The target was a glycosyl transferases group 1 protein from Thermoactinomycetaceae, possibly a single domain of it.

Target sequence: MISSGRRRFWIATHEEWIRPSLKSEFFSYMGDIFRNSNCKLVCFTNKRSNQKQNIQYIPLAQSGRLWKEAHAVLTFASPSTSMKGVHSKSLLHGIPVITDDEGDHGYYVNHLYTGYIVDLRKWRENLVSAVEMMVKEPSVWLTMRANAKRMGKVYWGNWDEEV

Starting nanobody, numbered sequentially along the chain: QVQLQESGGGLVQPGGSLRLSCAASGSTISTYLVGWYRQDPGKGRELVALIASDGSTSYAGSVKGRFTISRDNAKNTVYLEMSSLKPEDTAVYYCNASNVFSSDGDRDFWGQGTQVTVSS

Predicted structure:
């Protein structure tokens, strides 16, 4: 359990990072499953402003907060150059990525090493499993974070590492 | 409500193997995150292995490659196969089942533990 003196576990996403065909169902489902958890979904968007129980909408002008405050990044969009950029930037900041198994997402996000790969056809169950593993045991999340930083450093330059 | 009972512990020589079982009753644990934890005297419980409802697993670095967690939903049981056992694996092993998204207040269930002792 995350300590009472800390921010709830942030799963950060962007409205444009969710396939249009899934968007309505995704936000409805996430609102339901996060209701009584120690985590919340934070969505960066200018298209929504209403606060829901455990879904928080934050204007894009504040998007820099994502890279400093998110515990995990969530994407369910089709592969694209933009999505490669999102995944790579998340790794550089040591932020594990939850994404689906379409296309080349697995080149940047290694299942159970730097994040969690969700079977798109079973996304509800797999998403629950991903969040449970990261939230229930901080050591799992901390390991993924360390791996993400290491892989981000491999792709984008040198970094001083502690042993 | 879920009740967990561990079994399979015992005394074994270094390099040996054991299979721990965590049998659940009261309701199915197929949708639960199940973990094995271990505890040395005077220390807190340490995560050993996790298995999620989708079958994904995670291991502590000290046991990776030597221990395997698995789930048999038909028997409502989770296993820990331990091989290449070392003296530092000596501990009481506990099974935990949890559901982070449960709407009720009883999200964690623990067994009573089973002793594993590795000594020459």
């Amino acid at each position: 359990m995350i300590s009472s003196g800390r921010r709830r576990f942030w799963i950060a996403t962007h409205e444009e990072w969710i396939r249009p065909s899934l968007k309505s169902e995704f936000f409805s489902y996430m609102g339901d499953i996060f209701r009584n958890s120690n985590c919340k979904l934070v969505c960066f968007t200018n298209k929504r402003s209403n606060q829901k129980q455990n879904i928080q909408y934050i204007p894009l002008a504040q998007s820099g907060r994502l890279w400093k405050e998110a515990h995990a990044v969530l994407t369910f969009a089709s592969p694209s150059t933009s999505m490669k950029g999102v995944h790579s930037k998340s790794l550089l900041h040591g932020i594990p990525v939850i994404t689906d198994d379409e296309g080349d997402h697995g080149y940047y996000v290694n299942h159970l090493y730097t994040g969690y790969i969700v079977d798109l056809r079973k996304w509800r169950e797999n998403l629950v499993s991903a969040v449970e593993m990261m939230v229930k045991e901080p050591s799992v999340w901390l390991t993924m974070r360390a791996n993400a930083k290491r892989m981000g450093k491999v792709y984008w330059g040198n970094w001083d590492e502690e042993v | 409500q879920v009740q967990l009972q561990e079994s399979g512990g015992g005394l074994v020589q270094p390099g040996g193997s054991l299979r721990l079982s965590c049998a659940a009753s009261g309701s199915t644990i197929s949708t639960y995150l199940v973990g094995w934890y271990r505890q040395d005297p005077g220390k807190g419980r340490e995560l050993v292995a996790l298995i999620a409802s989708d079958g994904s697993t995670s291991y502590a670095g000290s046991v990776k490659g030597r221990f395997t967690i698995s789930r048999d939903n038909a028997k409502n049981t989770v296993y820990l196969e331990m091989s290449s056992l070392k003296p530092e694996d000596t501990a009481v092993y506990y099974c935990n089942a949890s559901n982070v998204f449960s709407s009720d207040g009883d999200r964690d269930f623990w067994g009573q533990g089973t002793q594993v002792t590795v000594s020459s």

All structures and binding effects described here were computed with a model rather than measured.

The first variant was S56N/S98D/S103I. In the starting nanobody, Ser56 of CDR2 hydrogen-bonded to the target's His111 and Tyr116 and lay against Leu112, while in CDR3 Ser98 rested on target Lys136 and Ser103 grazed Asn36. The variant was predicted to weaken binding, so the starting design remained the parent sequence. The model could not place it reliably, leaving no new contacts to interpret.

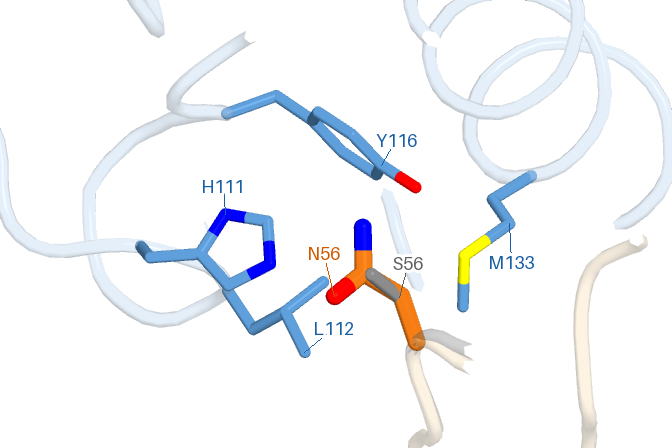
S56N overlaid on the parent pose near His111, Leu112 and Tyr116, with the old side chain gray, the new one orange and target residues blue. Each close-up shows one of several predicted models, with close polar atoms joined by dashes; the discussion ignores those that don't recur across predictions.

L50I/S56I/F101I/S103L changed both serines again, along with CDR2 Leu50, which lay on target Met133 and Glu137, and CDR3 Phe101, which nestled among target Ile33, Phe34, Ser37, Val128, Val131 and Glu132. It came out behind in the prediction, with no dependable pose. Isoleucine may have filled that largely hydrophobic pocket less well than a ring, and it lacked the hydroxyl of Ser56.

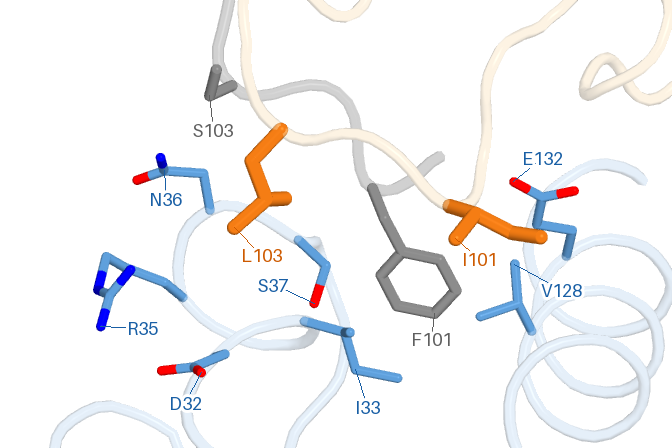
F101I and S103L overlaid on the parent pose near target Ile33, Asn36 and Val128.

In L33I/L50K/N99K, Leu50 was replaced together with CDR1 Leu33, which sat against target Glu132, Met133 and Lys136, and CDR3 Asn99, which only brushed Glu132. By the model, this variant was less likely to bind, and its placement was uncertain. The lysines might have paired with nearby glutamates, but a charge against Met133 was plausibly costly.

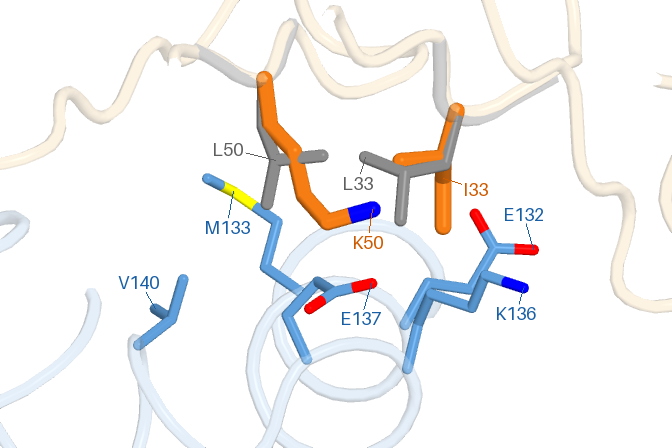
L50K and L33I overlaid on the parent pose near target Met133, Lys136 and Glu137.

N99L/S103D/R107L involved CDR3 residues that only skimmed the target, at Glu132, Asn36 and Met1 respectively. The combination was predicted to be damaging and gave no credible complex. Such faint original contacts did not explain the loss.

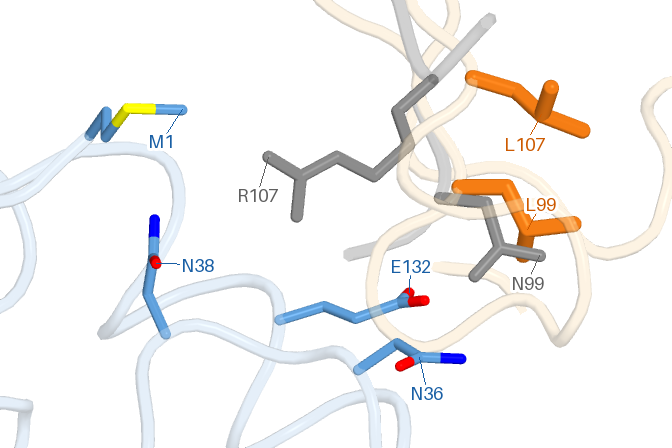
R107L and N99L overlaid on the parent pose near target Met1, Asn36 and Glu132.

D54T/S56D/F101W altered the pocket-filling Phe101 and both CDR2 residues that hydrogen-bonded to target Tyr116. Weaker binding was predicted, without a settled pose. Tryptophan may have been too large for the pocket, or the polar pairing with Tyr116 may have been disturbed.

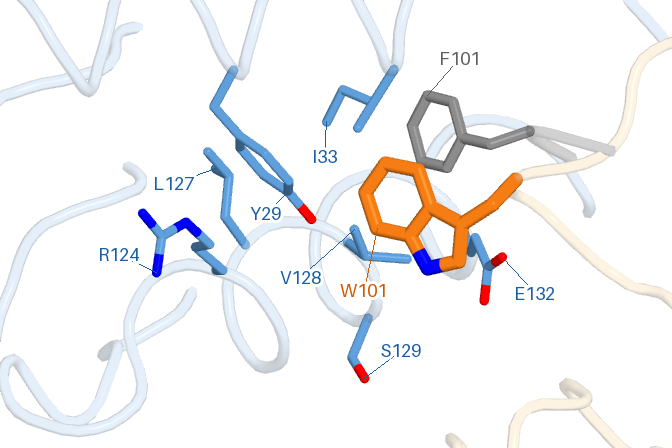
F101W overlaid on the parent pose near target Ile33, Val128 and Glu132.

S98R/V100L/R107K/D108E centered on the CDR3 residues around target Lys136. Ser98 touched it, Val100 lay against it and Glu132, and Asp108 formed a salt bridge with it. The variant fell behind in the prediction and was not docked convincingly. Arg98 would have brought positive charge next to the lysine, and the longer Glu108 may have suited the bridge less well.

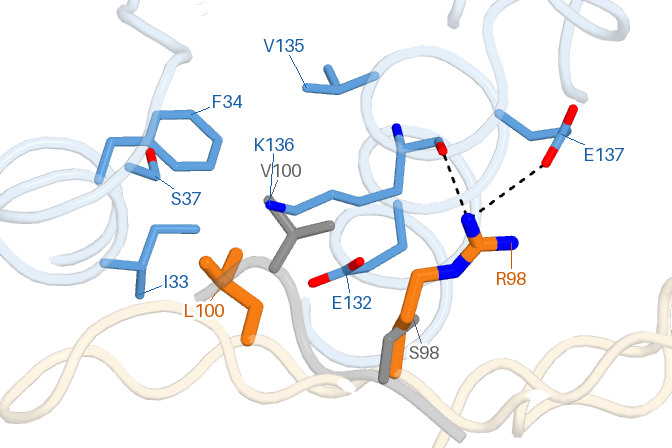
V100L and S98R with target Glu132, Val135 and Lys136.

L33Y/A52N/V100K/S103F enlarged Leu33, Val100 and the peripheral Ser103, as well as CDR2 Ala52, which rested on target Met133. The model rated it less likely to bind and found no reliable arrangement. Crowding against the helix carrying Glu132 and Met133 was a possible cause.

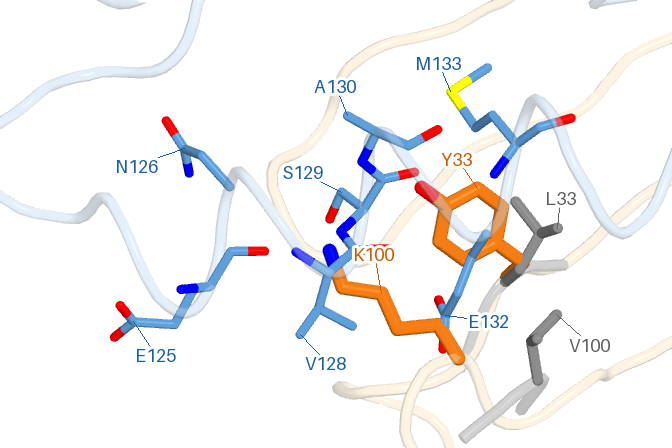
V100K and L33Y overlaid on the parent pose near target Ser129, Glu132 and Met133.

L33V/S53G/S58D/R107P shortened Leu33 and removed the CDR2 Ser53 hydroxyl that bonded to target Ser129. Ser58 had barely reached target Met133 and Val140, and Arg107 was similarly marginal. These mutations were predicted to weaken binding. The pose was unresolved, but lost packing or an acid beside hydrophobic residues could have contributed.

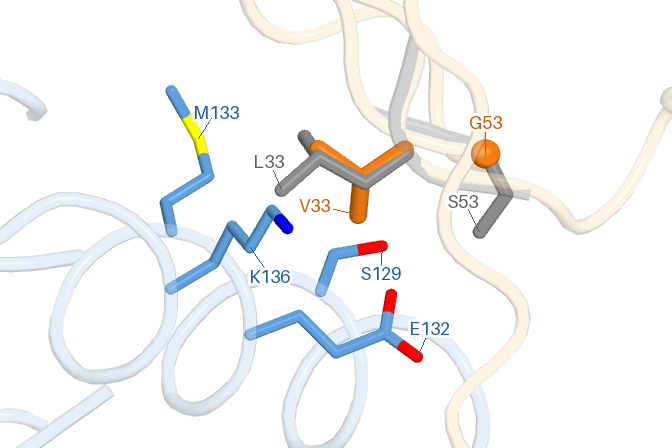
L33V and S53G overlaid on the parent pose near target Ser129, Glu132 and Met133.

L33S/S98Y/S103G/D108S replaced three nanobody residues that touched target Lys136, along with Ser103 near Asn36. It came out behind in the prediction, again with no trustworthy pose. Giving up both the leucine's packing and the aspartate's salt bridge was a likely reason.

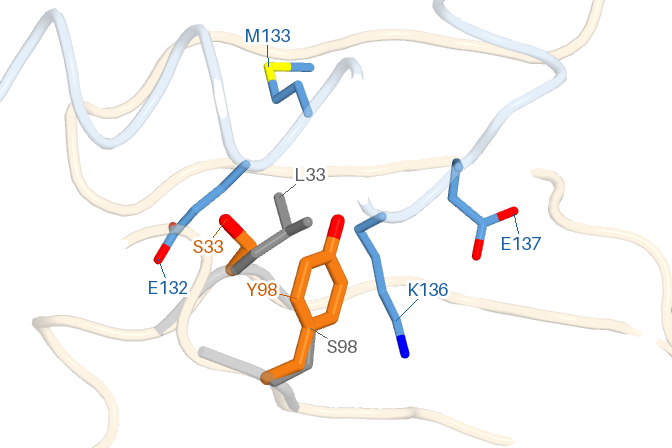
L33S and S98Y overlaid on the parent pose near target Met133, Lys136 and Glu137.

S53R/S58A/S103R exchanged the serine bonded to target Ser129 and the serines that grazed Met133, Val140 and Asn36. This variant was predicted to strengthen binding greatly and became the parent sequence. Arg53 lay along target Val128 and formed a salt bridge with Glu132, while the nanobody's Asp54 gained contact with Glu125 and a hydrogen bond to Ser129. Ala58 and Arg103 stayed marginal. A long, positive side chain on this acidic helix face was the likeliest source of the gain, although it was not tested alone.

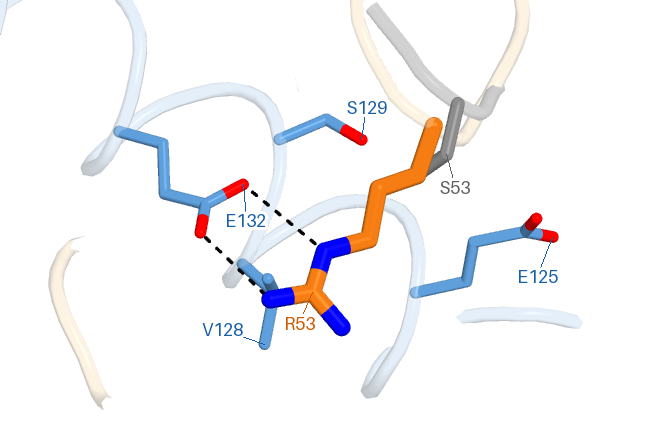
S53R with target Glu125, Val128, Ser129 and Glu132.

A52Y/V100H/R103Y/D106Q was made on this new parent. Ala52 sat against target Ser129 and Met133, and Val100 touched Glu132, Val135 and Lys136, with a backbone hydrogen bond to Glu132. Arg103 and Asp106 barely met the target. The prediction put the variant far behind and offered no firm pose. Rings at positions 52 and 100 may not have fitted so close to the helix.

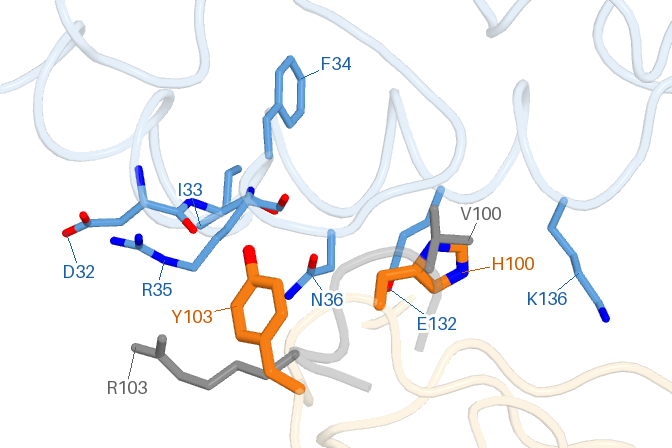
V100H and R103Y overlaid on the parent pose near target Asn36, Glu132 and Lys136.

L33S/S56N/G105E changed Leu33 over the target helix, Ser56 against target Leu112 and Tyr116, and CDR3 Gly105, which had no lasting contact. It was predicted to be severely damaging. Ser33 touched only Glu132, abandoning Met133 and Lys136, and the nanobody's Leu50 lost Glu137. Asn56 hydrogen-bonded to target His111 and Tyr116, and Glu105 remained free. The nanobody's Asn96 and Arg107 gained hydrogen bonds to Lys136 and the Asn36 backbone respectively, but these apparently could not replace the lost packing.

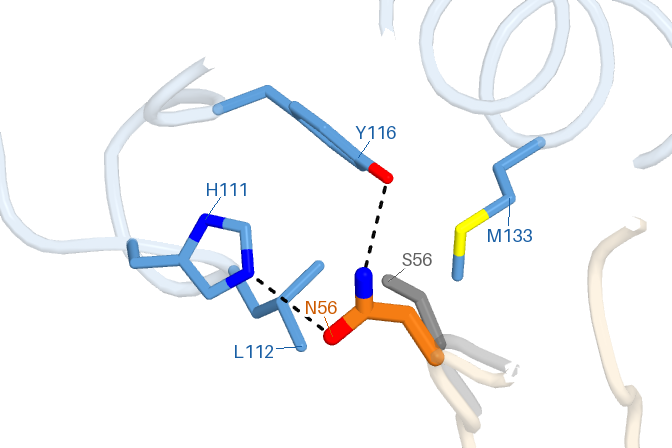
S56N with target His111, Leu112 and Tyr116.

A58S/N99L/D106N concerned light contacts, those of Ala58 with target Met133 and Val140, Asn99 with Glu132, and Asp106 with Asn38 and Lys136. The mutations were predicted to be tolerated, with little change, and the parent sequence was kept. Ser58 settled on Val140, Leu99 made no lasting contact, and Asn106 still brushed Lys136. The nanobody's Val100 lost its backbone bond to Glu132. These edge positions seemed to matter little, and Ala58 was probably not the source of the earlier gain.

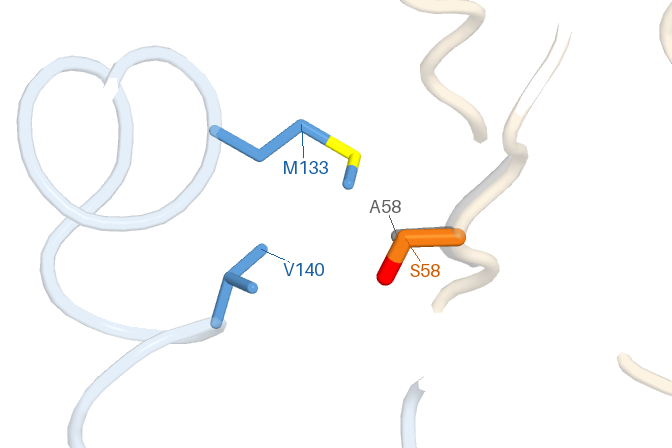
A58S with target Met133 and Val140.

T28S/Y32F/D106T/R107L paired two CDR1 mutations with two in CDR3. Of the old residues, only Asp106 reached the target, faintly, at Asn38 and Lys136. The variant came out ahead in the prediction and became the parent sequence. None of the new side chains held a contact. Elsewhere in the nanobody, Arg53 extended its packing to target Glu125 and Asn96 hydrogen-bonded to Lys136, while Val100 lost Val135. An indirect effect on loop shape was possible, but the contacts singled out no mutation.

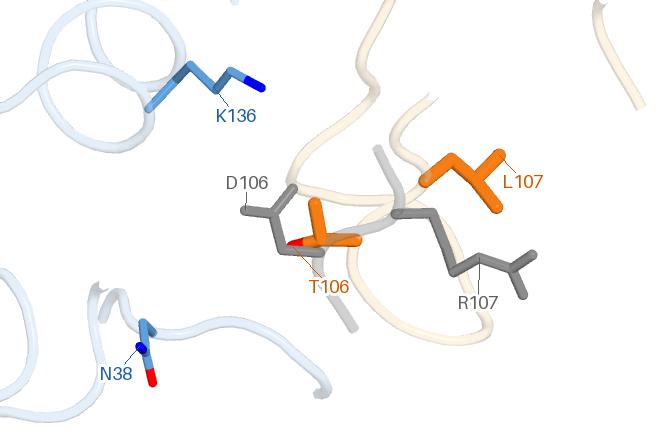
D106T and R107L with target Asn38 and Lys136.

L33A/R53S/R103S trimmed Leu33, which still covered target Glu132, Met133 and Lys136, and reverted two arginines. Arg53 had lain on Glu125 and Val128 and bridged to Glu132, whereas Arg103 sat near the like charge of target Arg35. By the model, the variant was far less likely to bind and had no definite pose. Any relief of repulsion was presumably outweighed by the lost packing and salt bridge.

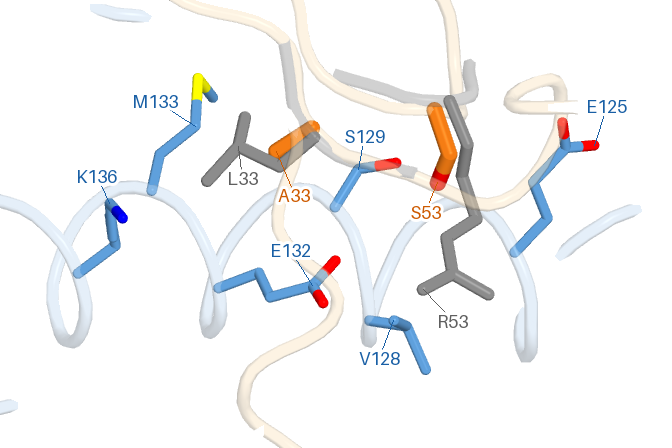
R53S and L33A overlaid on the parent pose near target Val128, Glu132 and Met133.

R53S/A58S/N99L/G105E also removed the Arg53 bridge. Ala58 now rested on target Val140, while Asn99 and Gly105 skimmed Glu132 and Asn36. Binding was predicted to weaken sharply, and no reliable pose emerged. Since A58S and N99L had been tolerated earlier, suspicion fell on R53S, although G105E had also appeared in another heavy predicted loss.

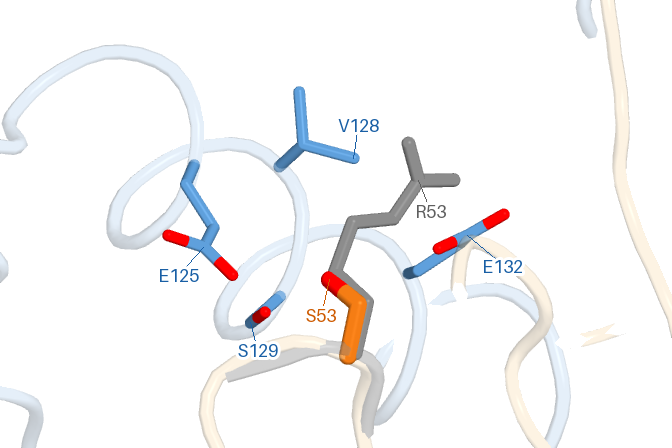
R53S overlaid on the parent pose near target Glu125, Val128 and Glu132.

A52Y/R53H/S102R/D108I replaced Ala52 against the target helix, Ser102 near target Asn36, and the nanobody's salt-bridging Arg53 and Asp108. It finished far behind in the prediction, its placement unclear. Histidine is shorter than arginine and mostly neutral, and isoleucine is uncharged, so both bridges were probably lost.

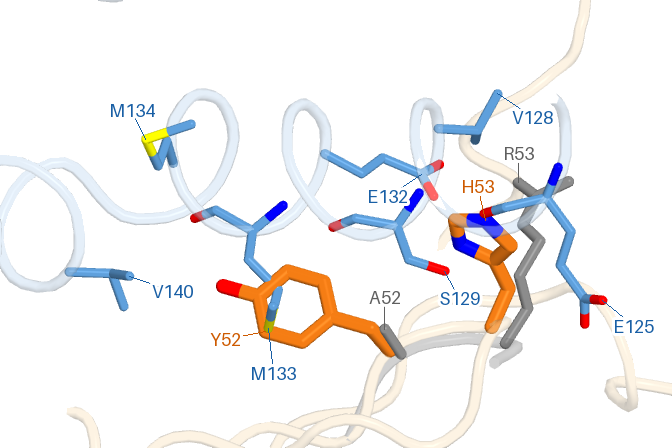
A52Y and R53H overlaid on the parent pose near target Ser129, Glu132 and Met133.

F101H/S102R/D108S changed Phe101 in its pocket, Ser102 at the rim, and Asp108 opposite target Lys136. The set was predicted to be highly damaging and could not be docked with confidence. A polar ring probably suited the hydrophobic pocket poorly, and serine could not supply the aspartate's charge.

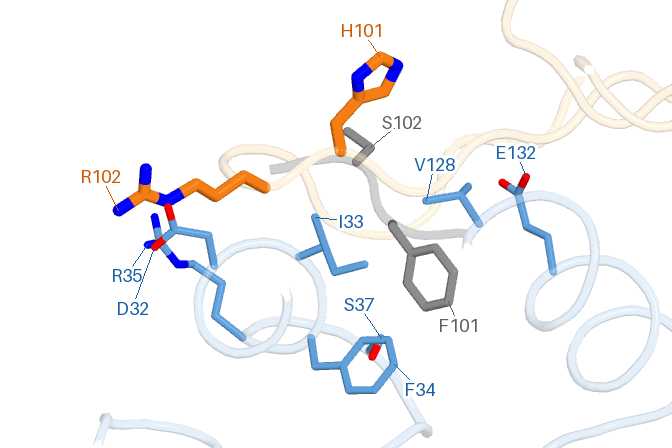
F101H and S102R overlaid on the parent pose near target Ile33, Phe34 and Val128.

The best design overall carried T28S/Y32F/S53R/S58A/S103R/D106T/R107L. It had a confidently modelled interface and was predicted to bind far better than the starting nanobody.

Final sequence: QVQLQESGGGLVQPGGSLRLSCAASGSSISTFLVGWYRQDPGKGRELVALIARDGSTAYAGSVKGRFTISRDNAKNTVYLEMSSLKPEDTAVYYCNASNVFSRDGTLDFWGQGTQVTVSS

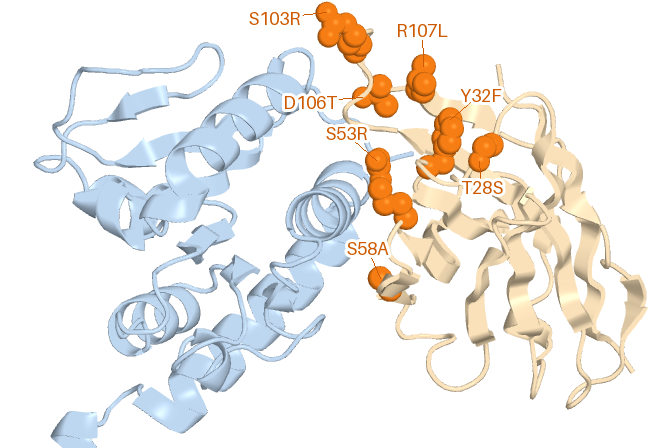
The final complex, with the target pale blue, the nanobody pale orange and the side chains that differ from the start as orange spheres.

Taken together, the predictions favored a binder that covered the target helix from Glu125 to Lys136 with close hydrophobic packing and complementary charges. That meant Leu33 and Leu50 over target Met133, a small Ala52 and compact Val100 against the helix, and Phe101 in the pocket lined by Ile33, Phe34, Val128 and Val131. The preferred charges were Arg53 for target Glu132 and Asp108 for target Lys136. Short polar side chains at binder positions 54 and 56 supplied hydrogen bonds to Tyr116, while framework Tyr37 and Leu47 met target Glu137.

Binder positions 58, 99 and 106 appeared more permissive. The predictions disfavored variants that replaced Leu33 or Phe101, added bulk at 52, 98 or 100, or removed either salt bridge. Because mutations always came in groups, each of these single-position preferences remained an inference.